Student: The target is a small secreted protein from leotiomyceta: MQYSTILAILATATSSLAAPLASAQPTWTIQDFQRTCATDGTSCNYSYAINTNDGSAATKCTYTVTGTSADPAARKAYQDVSCGNYRIGSTWSGQFGADHGFQTLSVVNGAKIVYPAYTDAQLASGGVVKPDQSYEAQPWP

The starting nanobody, numbered sequentially, is: EVQLVESGGGLVQAGGSLRLSCVASGIRHYIYFIAWYRQPPGNERDWVATILQGITLYADSVKGRFTVSRDNAKNTLYLQMNSLEPEDTATYYCWDIARSIWGQGTLVTVSS

This is the structural model for those sequences.
Amino acid sequence: MQYSTILAILATATSSLAAPLASAQPTWTIQDFQRTCATDGTSCNYSYAINTNDGSAATKCTYTVTGTSADPAARKAYQDVSCGNYRIGSTWSGQFGADHGFQTLSVVNGAKIVYPAYTDAQLASGGVVKPDQSYEAQPWP
Amino acid sequence: EVQLVESGGGLVQAGGSLRLSCVASGIRHYIYFIAWYRQPPGNERDWVATILQGITLYADSVKGRFTVSRDNAKNTLYLQMNSLEPEDTATYYCWDIARSIWGQGTLVTVSS
């Protein structure tokens, strides 16, 4: 009886430790994503907020990416943009054809990363992308 | 290890429908970029469709007939194929863009 009780307690504790490993990763929401670009391709202004959905205030991000007519800002890769505790990077890809271009961001704090993505078509108007999109944050590194 | 396993392939008559599944194992959340490719007999792999973080892209040859969708709770990507044509005959692969991992493929044969 006492031996079985001890094993049940240890099994319960082991199961409790396994439960955190099975927990979903936190979800971050990118709010009000907007990219507004100059007609000549020389600049794009970004505005959005990062909400970790943990009760803390969302972090507002605003920055400008510059380019040229030959290497437009809308397609330009960038990295190491500071936004509060976050570092922001981005790449553009036309790997599925120039008509199917898309931008993938990396949004990282000291522990977690998300990879928001937007098509050229979504961003063409320069308007705010709705609905807001959420992403499961992954460990980093 | 992260692995992709396609299923749902088979023989179907022209005009028919089929739904393919791509199940990721080795991770809980399938939040990365997944593409469907197909390889017709004797040909190179061709891009079919992509889903990335809630956006979708389709090759012109399948637009309006094929739909990708995702069930994040099951780590599963679907390719719904409608109005199938013999030219859609191919081995269909899913591909994890971020990790450069291919599935083993599932054969779809569309008979006239």
């Amino acid at each position: 009886m006492q031996y079985s009780t001890i094993l049940a307690i240890l099994a319960t504790a082991t199961s409790s430790l396994a439960a955190p490993l099975a927990s979903a990763q936190p979800t971050w929401t990118i709010q009000d994503f907007q990219r507004t670009c100059a007609t000549d391709g020389t600049s794009c202004n970004y505005s959005y907020a990062i909400n970790t959905n943990d009760g803390s205030a969302a972090t507002k991000c605003t920055y400008t990416v510059t380019g040229t007519s030959a290497d437009p800002a809308a397609r330009k890769a960038y990295q190491d943009v500071s936004c509060g505790n976050y570092r922001i990077g981005s790449t553009w890809s036309g790997q599925f054809g120039a008509d199917h271009g898309f931008q993938t961001l990396s949004v990282v704090n000291g522990a977690k990363i998300v990879y928001p993505a937007y098509t050229d078509a979504q961003l063409a108007s320069g308007g705010v992308v709705k609905p807001d999109q959420s992403y499961e944050a992954q460990p980093w590194p | 290890e992260v692995q992709l396993v396609e299923s749902g392939g088979g023989l179907v008559q022209a005009g028919g429908s089929l739904r393919l599944s791509c199940v990721a194992s080795g991770i809980r959340h399938y939040i990365y970029f997944i593409a469907w490719y197909r390889q017709p007999p004797g040909n190179e792999r061709d891009w079919v469709a992509t889903i990335l973080q809630g956006i979708t892209l389709y090759a012109d040859s399948v637009k309006g007939r094929f739909t990708v969708s995702r069930d994040n709770a099951k780590n599963t990507l679907y390719l719904q194929m409608n109005s199938l044509e013999p030219e859609d005959t191919a081995t269909y692969y899913c591909w994890d863009i971020a990790r450069s991992i291919w599935g083993q493929g599932t054969l779809v044969t569309v008979s006239s």

All structures and binding effects here are computed, not measured.

What happens with I31E, F33W, T50L and L57V together?

Tutor: The binder's CDR1 residues Ile31 and Phe33 respectively pack on target Gln138 and graze Thr104. In CDR2, Thr50 and Leu57 lie against target Phe96 and Phe102. Predicted affinity falls sharply. No reliable pose emerges, so the responsible mutation is unclear, and we keep the starting design.

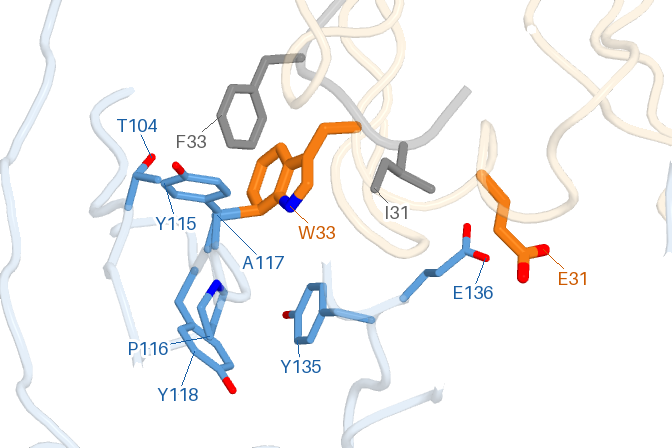
F33W and I31E near target Thr104, Tyr115 and Glu136, with old side chains gray, new ones orange and target residues blue. Throughout, dashed lines are the polar contacts of just the one model drawn; only those that persist from model to model count as bonds in the text.

Student: How about R28L with A35I?

Tutor: In CDR1, Arg28 has no stable contact, while Ala35 sits against target Phe96. This design comes out far behind in the prediction. Ile35 still meets Phe96, but the pose shifts, costing binder Ile97 its packing there and binder Tyr58 its backbone hydrogen bond to target His100. A branched side chain may crowd position 35, though the mutations are not separated.

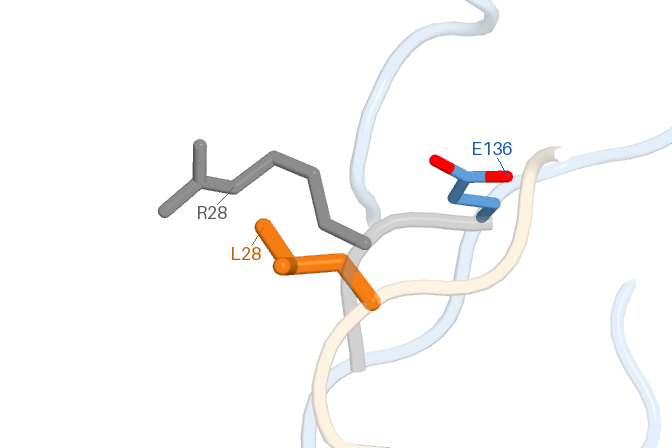
R28L near target Glu136, with the old binder laid onto the new pose.

Student: What does G54L do?

Tutor: Gly54, in CDR2, makes no lasting contact with the target. The mutation is predicted to be beneficial, giving the best design so far. Leu54 packs on target Gln133 and Tyr135, probably covering surface that glycine left open. Binder His29 also gains packing on target Gln138, and binder Gln53 a hydrogen bond to the backbone of target Tyr115.

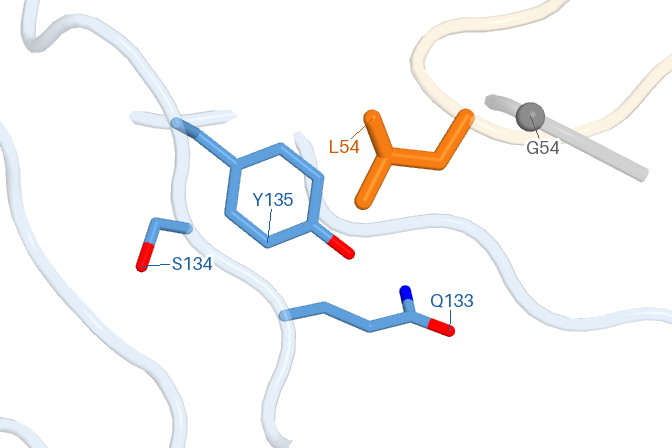
G54L beside target Gln133, Ser134 and Tyr135.

Student: And adding F33N and Q53H to that?

Tutor: Phe33 now rests against target Leu10, Thr104 and Tyr115, while Gln53 has that new hydrogen bond and packs on target Tyr135. Predicted affinity rises greatly, and both mutations carry forward. In a shifted pose, Asn33 takes over the bond to the Tyr115 backbone. His53 packs on target Gln133 and Tyr135 and bonds to the Ser134 backbone, while binder Tyr32 gains contacts with target Tyr135 and Glu136. Pairing with exposed backbone plausibly anchors both loops, but neither mutation can be credited alone.

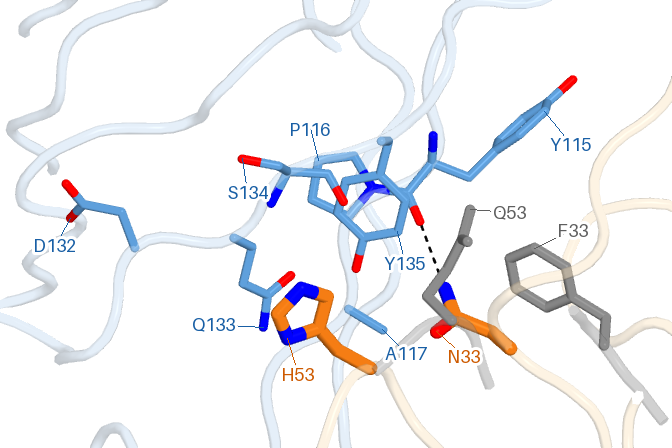
Q53H and F33N with target Tyr115, Gln133, Ser134 and Tyr135.

Student: What about Y30Q and T50K?

Tutor: Tyr30, in CDR1, leans on target Glu136, and Thr50 on target Phe96. The pair is predicted to be strongly deleterious, with no dependable pose. One possibility is that lysine's length and charge suit the snug site beside Phe96 poorly.

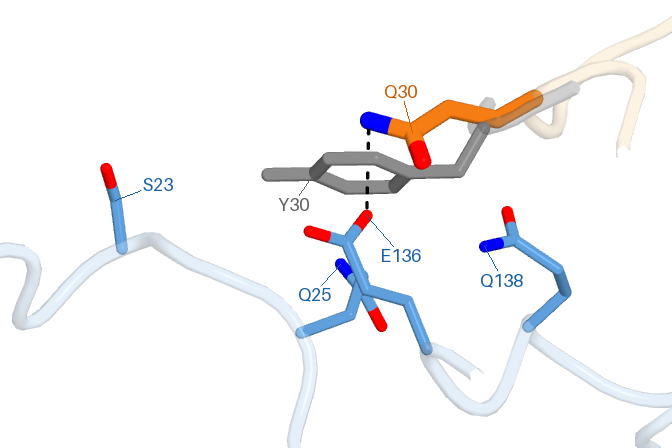
Y30Q near target Ser23, Glu136 and Gln138.

Student: Suppose we make R28P and I97S instead?

Tutor: Arg28 currently touches target Ser23, and Ile97, in CDR3, packs on target Phe96 and Phe102. The prediction puts this design far behind. The binder adopts another pose, where neither new residue holds a contact. Serine probably cannot replace a hydrophobic side chain against two aromatic rings, although proline could also distort CDR1.

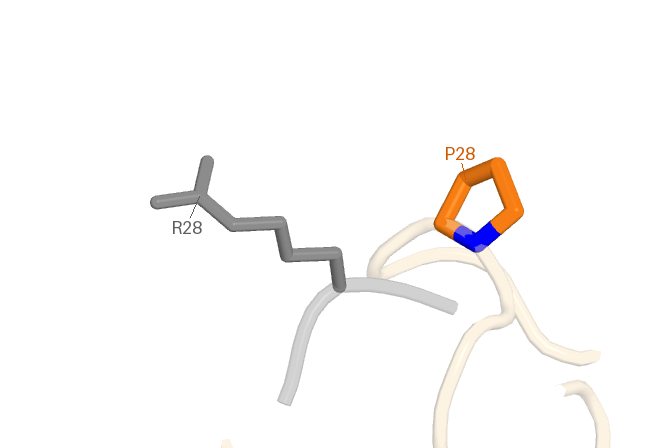
R28P, with the old binder laid onto the new pose and no target residue close enough to draw.

Student: Does I27L change anything?

Tutor: Ile27, in CDR1, has no regular partner on the target. The swap is predicted to be neutral and is not kept. Leucine finds no partner either, which may explain the indifference. Elsewhere, binder Ile55 picks up target Thr119, and binder Arg28 lets go of target Ser23.

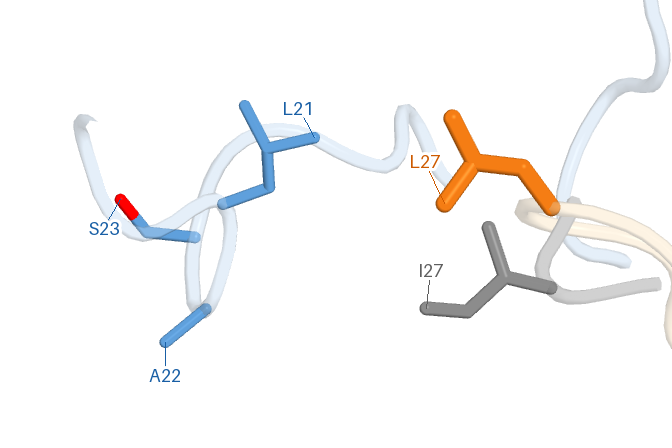
I27L near target Leu21, Ala22 and Ser23.

Student: How do I27Y, L52A, L54K and R99K fare?

Tutor: Ile27 is free, and Leu52, in CDR2, packs on target Phe102 and Ala117. Leu54 now only brushes target Pro131, as Arg99 in CDR3 does Gln138. Predicted affinity drops steeply. Ala52 hardly reaches leucine's partners, Tyr27 and Lys99 hold no contact, and the pose shifts, taking binder Tyr32 off target Tyr135 and Glu136. Lys54 bonds to the backbone of target Ser134 and packs on Tyr135, but lost hydrophobic bulk at position 52 may outweigh that.

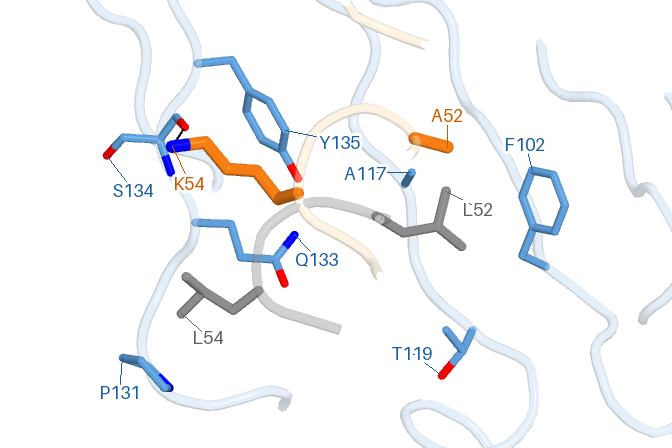
L52A and L54K with target Phe102, Ala117, Ser134 and Tyr135.

Student: And L57M by itself?

Tutor: Leu57 lies against target His100 in the best design so far. Predicted affinity is essentially unchanged, so leucine stays. Methionine packs on the same ring, suggesting that either hydrophobic side chain serves.

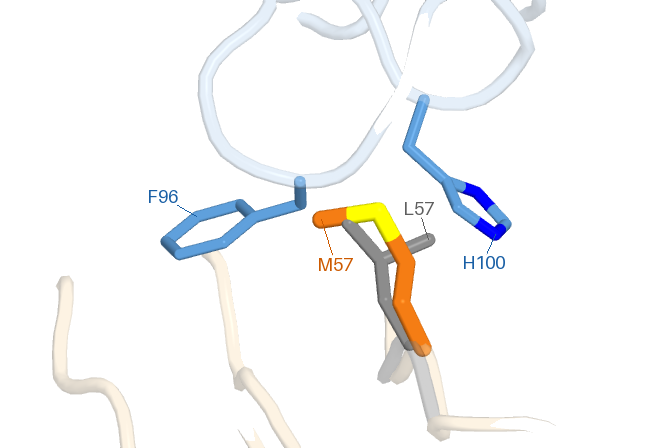
L57M beside target Phe96 and His100.

Student: What about Y30N alone?

Tutor: That removes the ring resting on target Glu136. The design comes out level in the prediction and is set aside. Asn30 just skims target Glu136 and Gln138, so the tyrosine's packing seems dispensable.

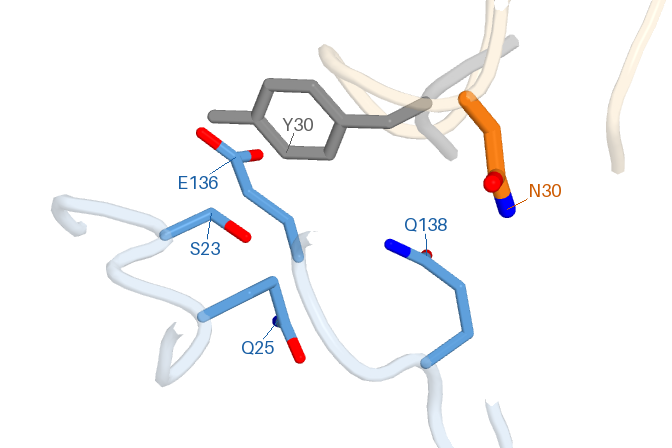
Y30N near target Glu136 and Gln138.

Student: Where do I27D, Y32W, N33G and I97L lead?

Tutor: Ile27 has no partner, but Tyr32 packs on target Tyr135 and bonds to the Glu136 backbone. Asn33 bonds to the backbone of target Tyr115, and Ile97 meets target Phe96 and Phe102. The combination is predicted to be deleterious. In a different pose, Trp32 lies on target Leu10 and Tyr115, Leu97 keeps only Phe96, and Asp27 and Gly33 have no stable contacts. Losing both CDR1 hydrogen bonds may be what unseats the binder.

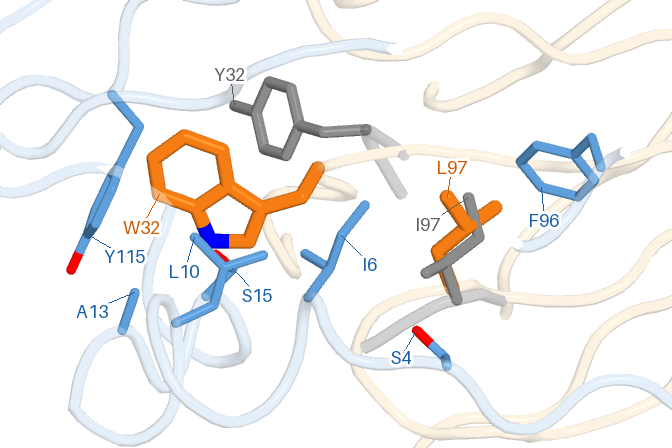
Y32W and I97L with target Leu10, Phe96 and Tyr115, the old binder laid onto the new pose.

Student: What comes of Y30F, I55T, Y58R and A98S?

Tutor: Tyr30 touches target Glu136. In CDR2, Ile55 packs on target Gln122 and Tyr58 grazes His100, while Ala98 in CDR3 meets target Tyr115. The predicted effect is neutral, and none is retained. Thr55 hydrogen-bonds to Gln122, and the other three keep their predecessors' contacts. These positions look tolerant, although opposing effects could cancel.

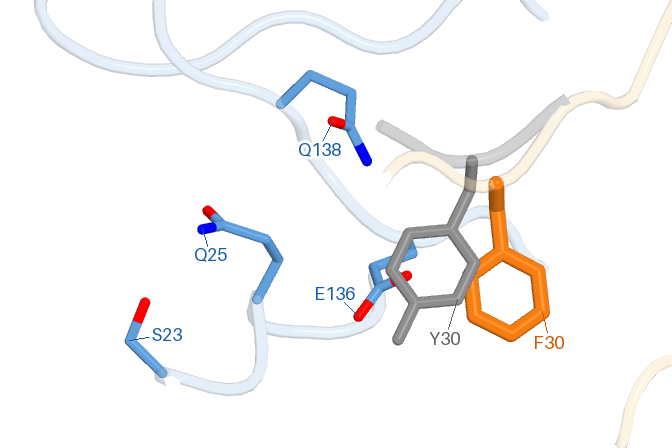
Y30F near target Glu136 and Gln138.

Student: And Y32K, L54F, L57A and I97L?

Tutor: Tyr32 holds target Tyr135 and Glu136, Leu54 brushes Pro131, Leu57 covers His100, and Ile97 contacts Phe96 and Phe102. This design falls far behind in the prediction. Without a trustworthy pose, there are no contacts to explain it, though disturbing several packing sites at once could be too much.

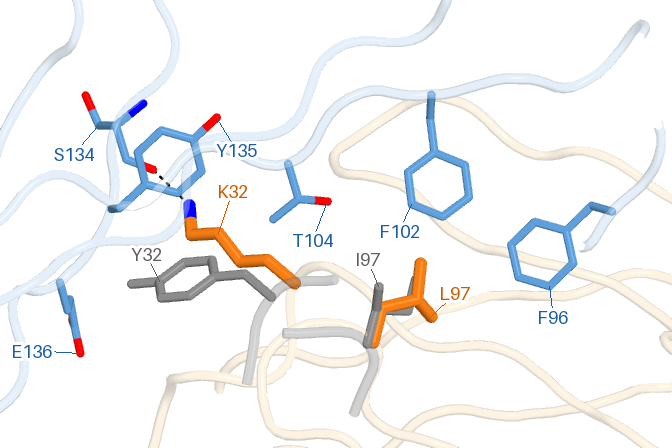
I97L and Y32K near target Phe96, Phe102, Tyr135 and Glu136.

Student: What happens with H29A, Y30N, Y32A and I55A?

Tutor: His29 is only just in reach of target Gln138. Tyr30 meets target Glu136, Tyr32 both Tyr135 and Glu136, and Ile55 Gln122. Predicted affinity falls. Ala32 still touches Tyr135 but loses the bond to the Glu136 backbone, which Asn30 now makes. Ala29 and Ala55 make only glancing contacts. Since Y30N alone is neutral, the alanines probably cost useful packing.

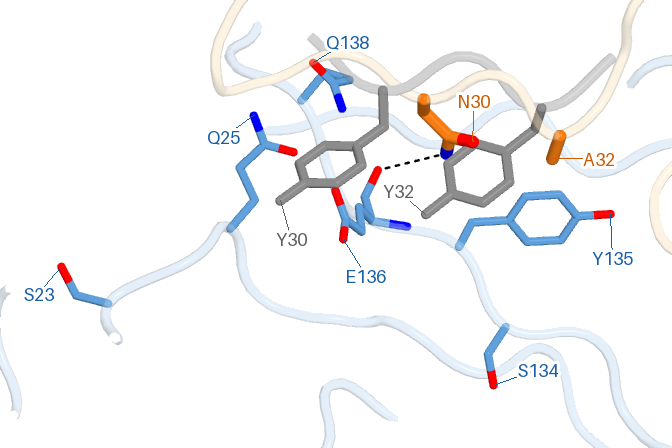
Y30N and Y32A with target Tyr135, Glu136 and Gln138.

Student: How about R28G, Y30N, L57M and A98I?

Tutor: The old residues pack on target Ser23, Glu136, His100 and Tyr115, respectively. This design comes out ahead in the prediction and becomes the best design so far. Gly28 hydrogen-bonds through its backbone to target Gln138, Asn30 has no stable contact, Met57 keeps His100, and Ile98 packs on Tyr115. Binder Ile27 and Ile55 also gain target Pro139 and Thr119. Y30N and L57M are each neutral alone, so glycine's flexibility or isoleucine's larger hydrophobic surface may be responsible, but neither is isolated.

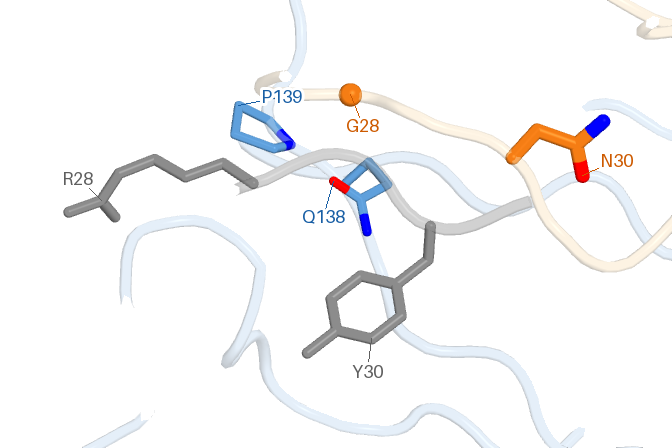
R28G and Y30N near target Gln138 and Pro139, with the old binder laid onto the new pose.

Student: Which design is best overall?

Tutor: That last one, which has a confidently modelled interface and is far ahead of the start in predicted affinity. It carries R28G, Y30N, F33N, Q53H, G54L, L57M and A98I: EVQLVESGGGLVQAGGSLRLSCVASGIGHNIYNIAWYRQPPGNERDWVATILHLITMYADSVKGRFTVSRDNAKNTLYLQMNSLEPEDTATYYCWDIIRSIWGQGTLVTVSS

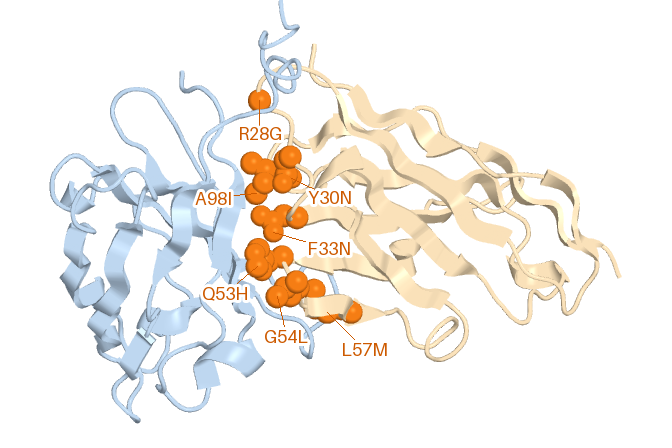
The final complex, with the target pale blue, the binder pale orange and side chains that differ from the start as orange spheres.

Student: So what does this target want from a binder?

Tutor: The predictions favor close packing on target Phe96, His100 and Phe102. The binder supplies compact Ala35 and Thr50, aromatic framework residues Tyr37 and Trp47, hydrophobic Leu52 and Ile97, and leucine or methionine at 57. They also favor side chains that hydrogen-bond to the target's backbone: Asn33 to Tyr115, His53 to Ser134 and Tyr32 to Glu136, with the latter two binder rings also packing on target Tyr135. Binder Gly28 and Ile98 appear to suit target Gln138 and Tyr115, while position 30 accepts varied side chains.

The predictions argue against enlarging binder positions 35 or 50, shrinking 52, making 97 small and polar, or replacing Tyr32. Each of those warnings comes from designs with several mutations, so it remains an inference.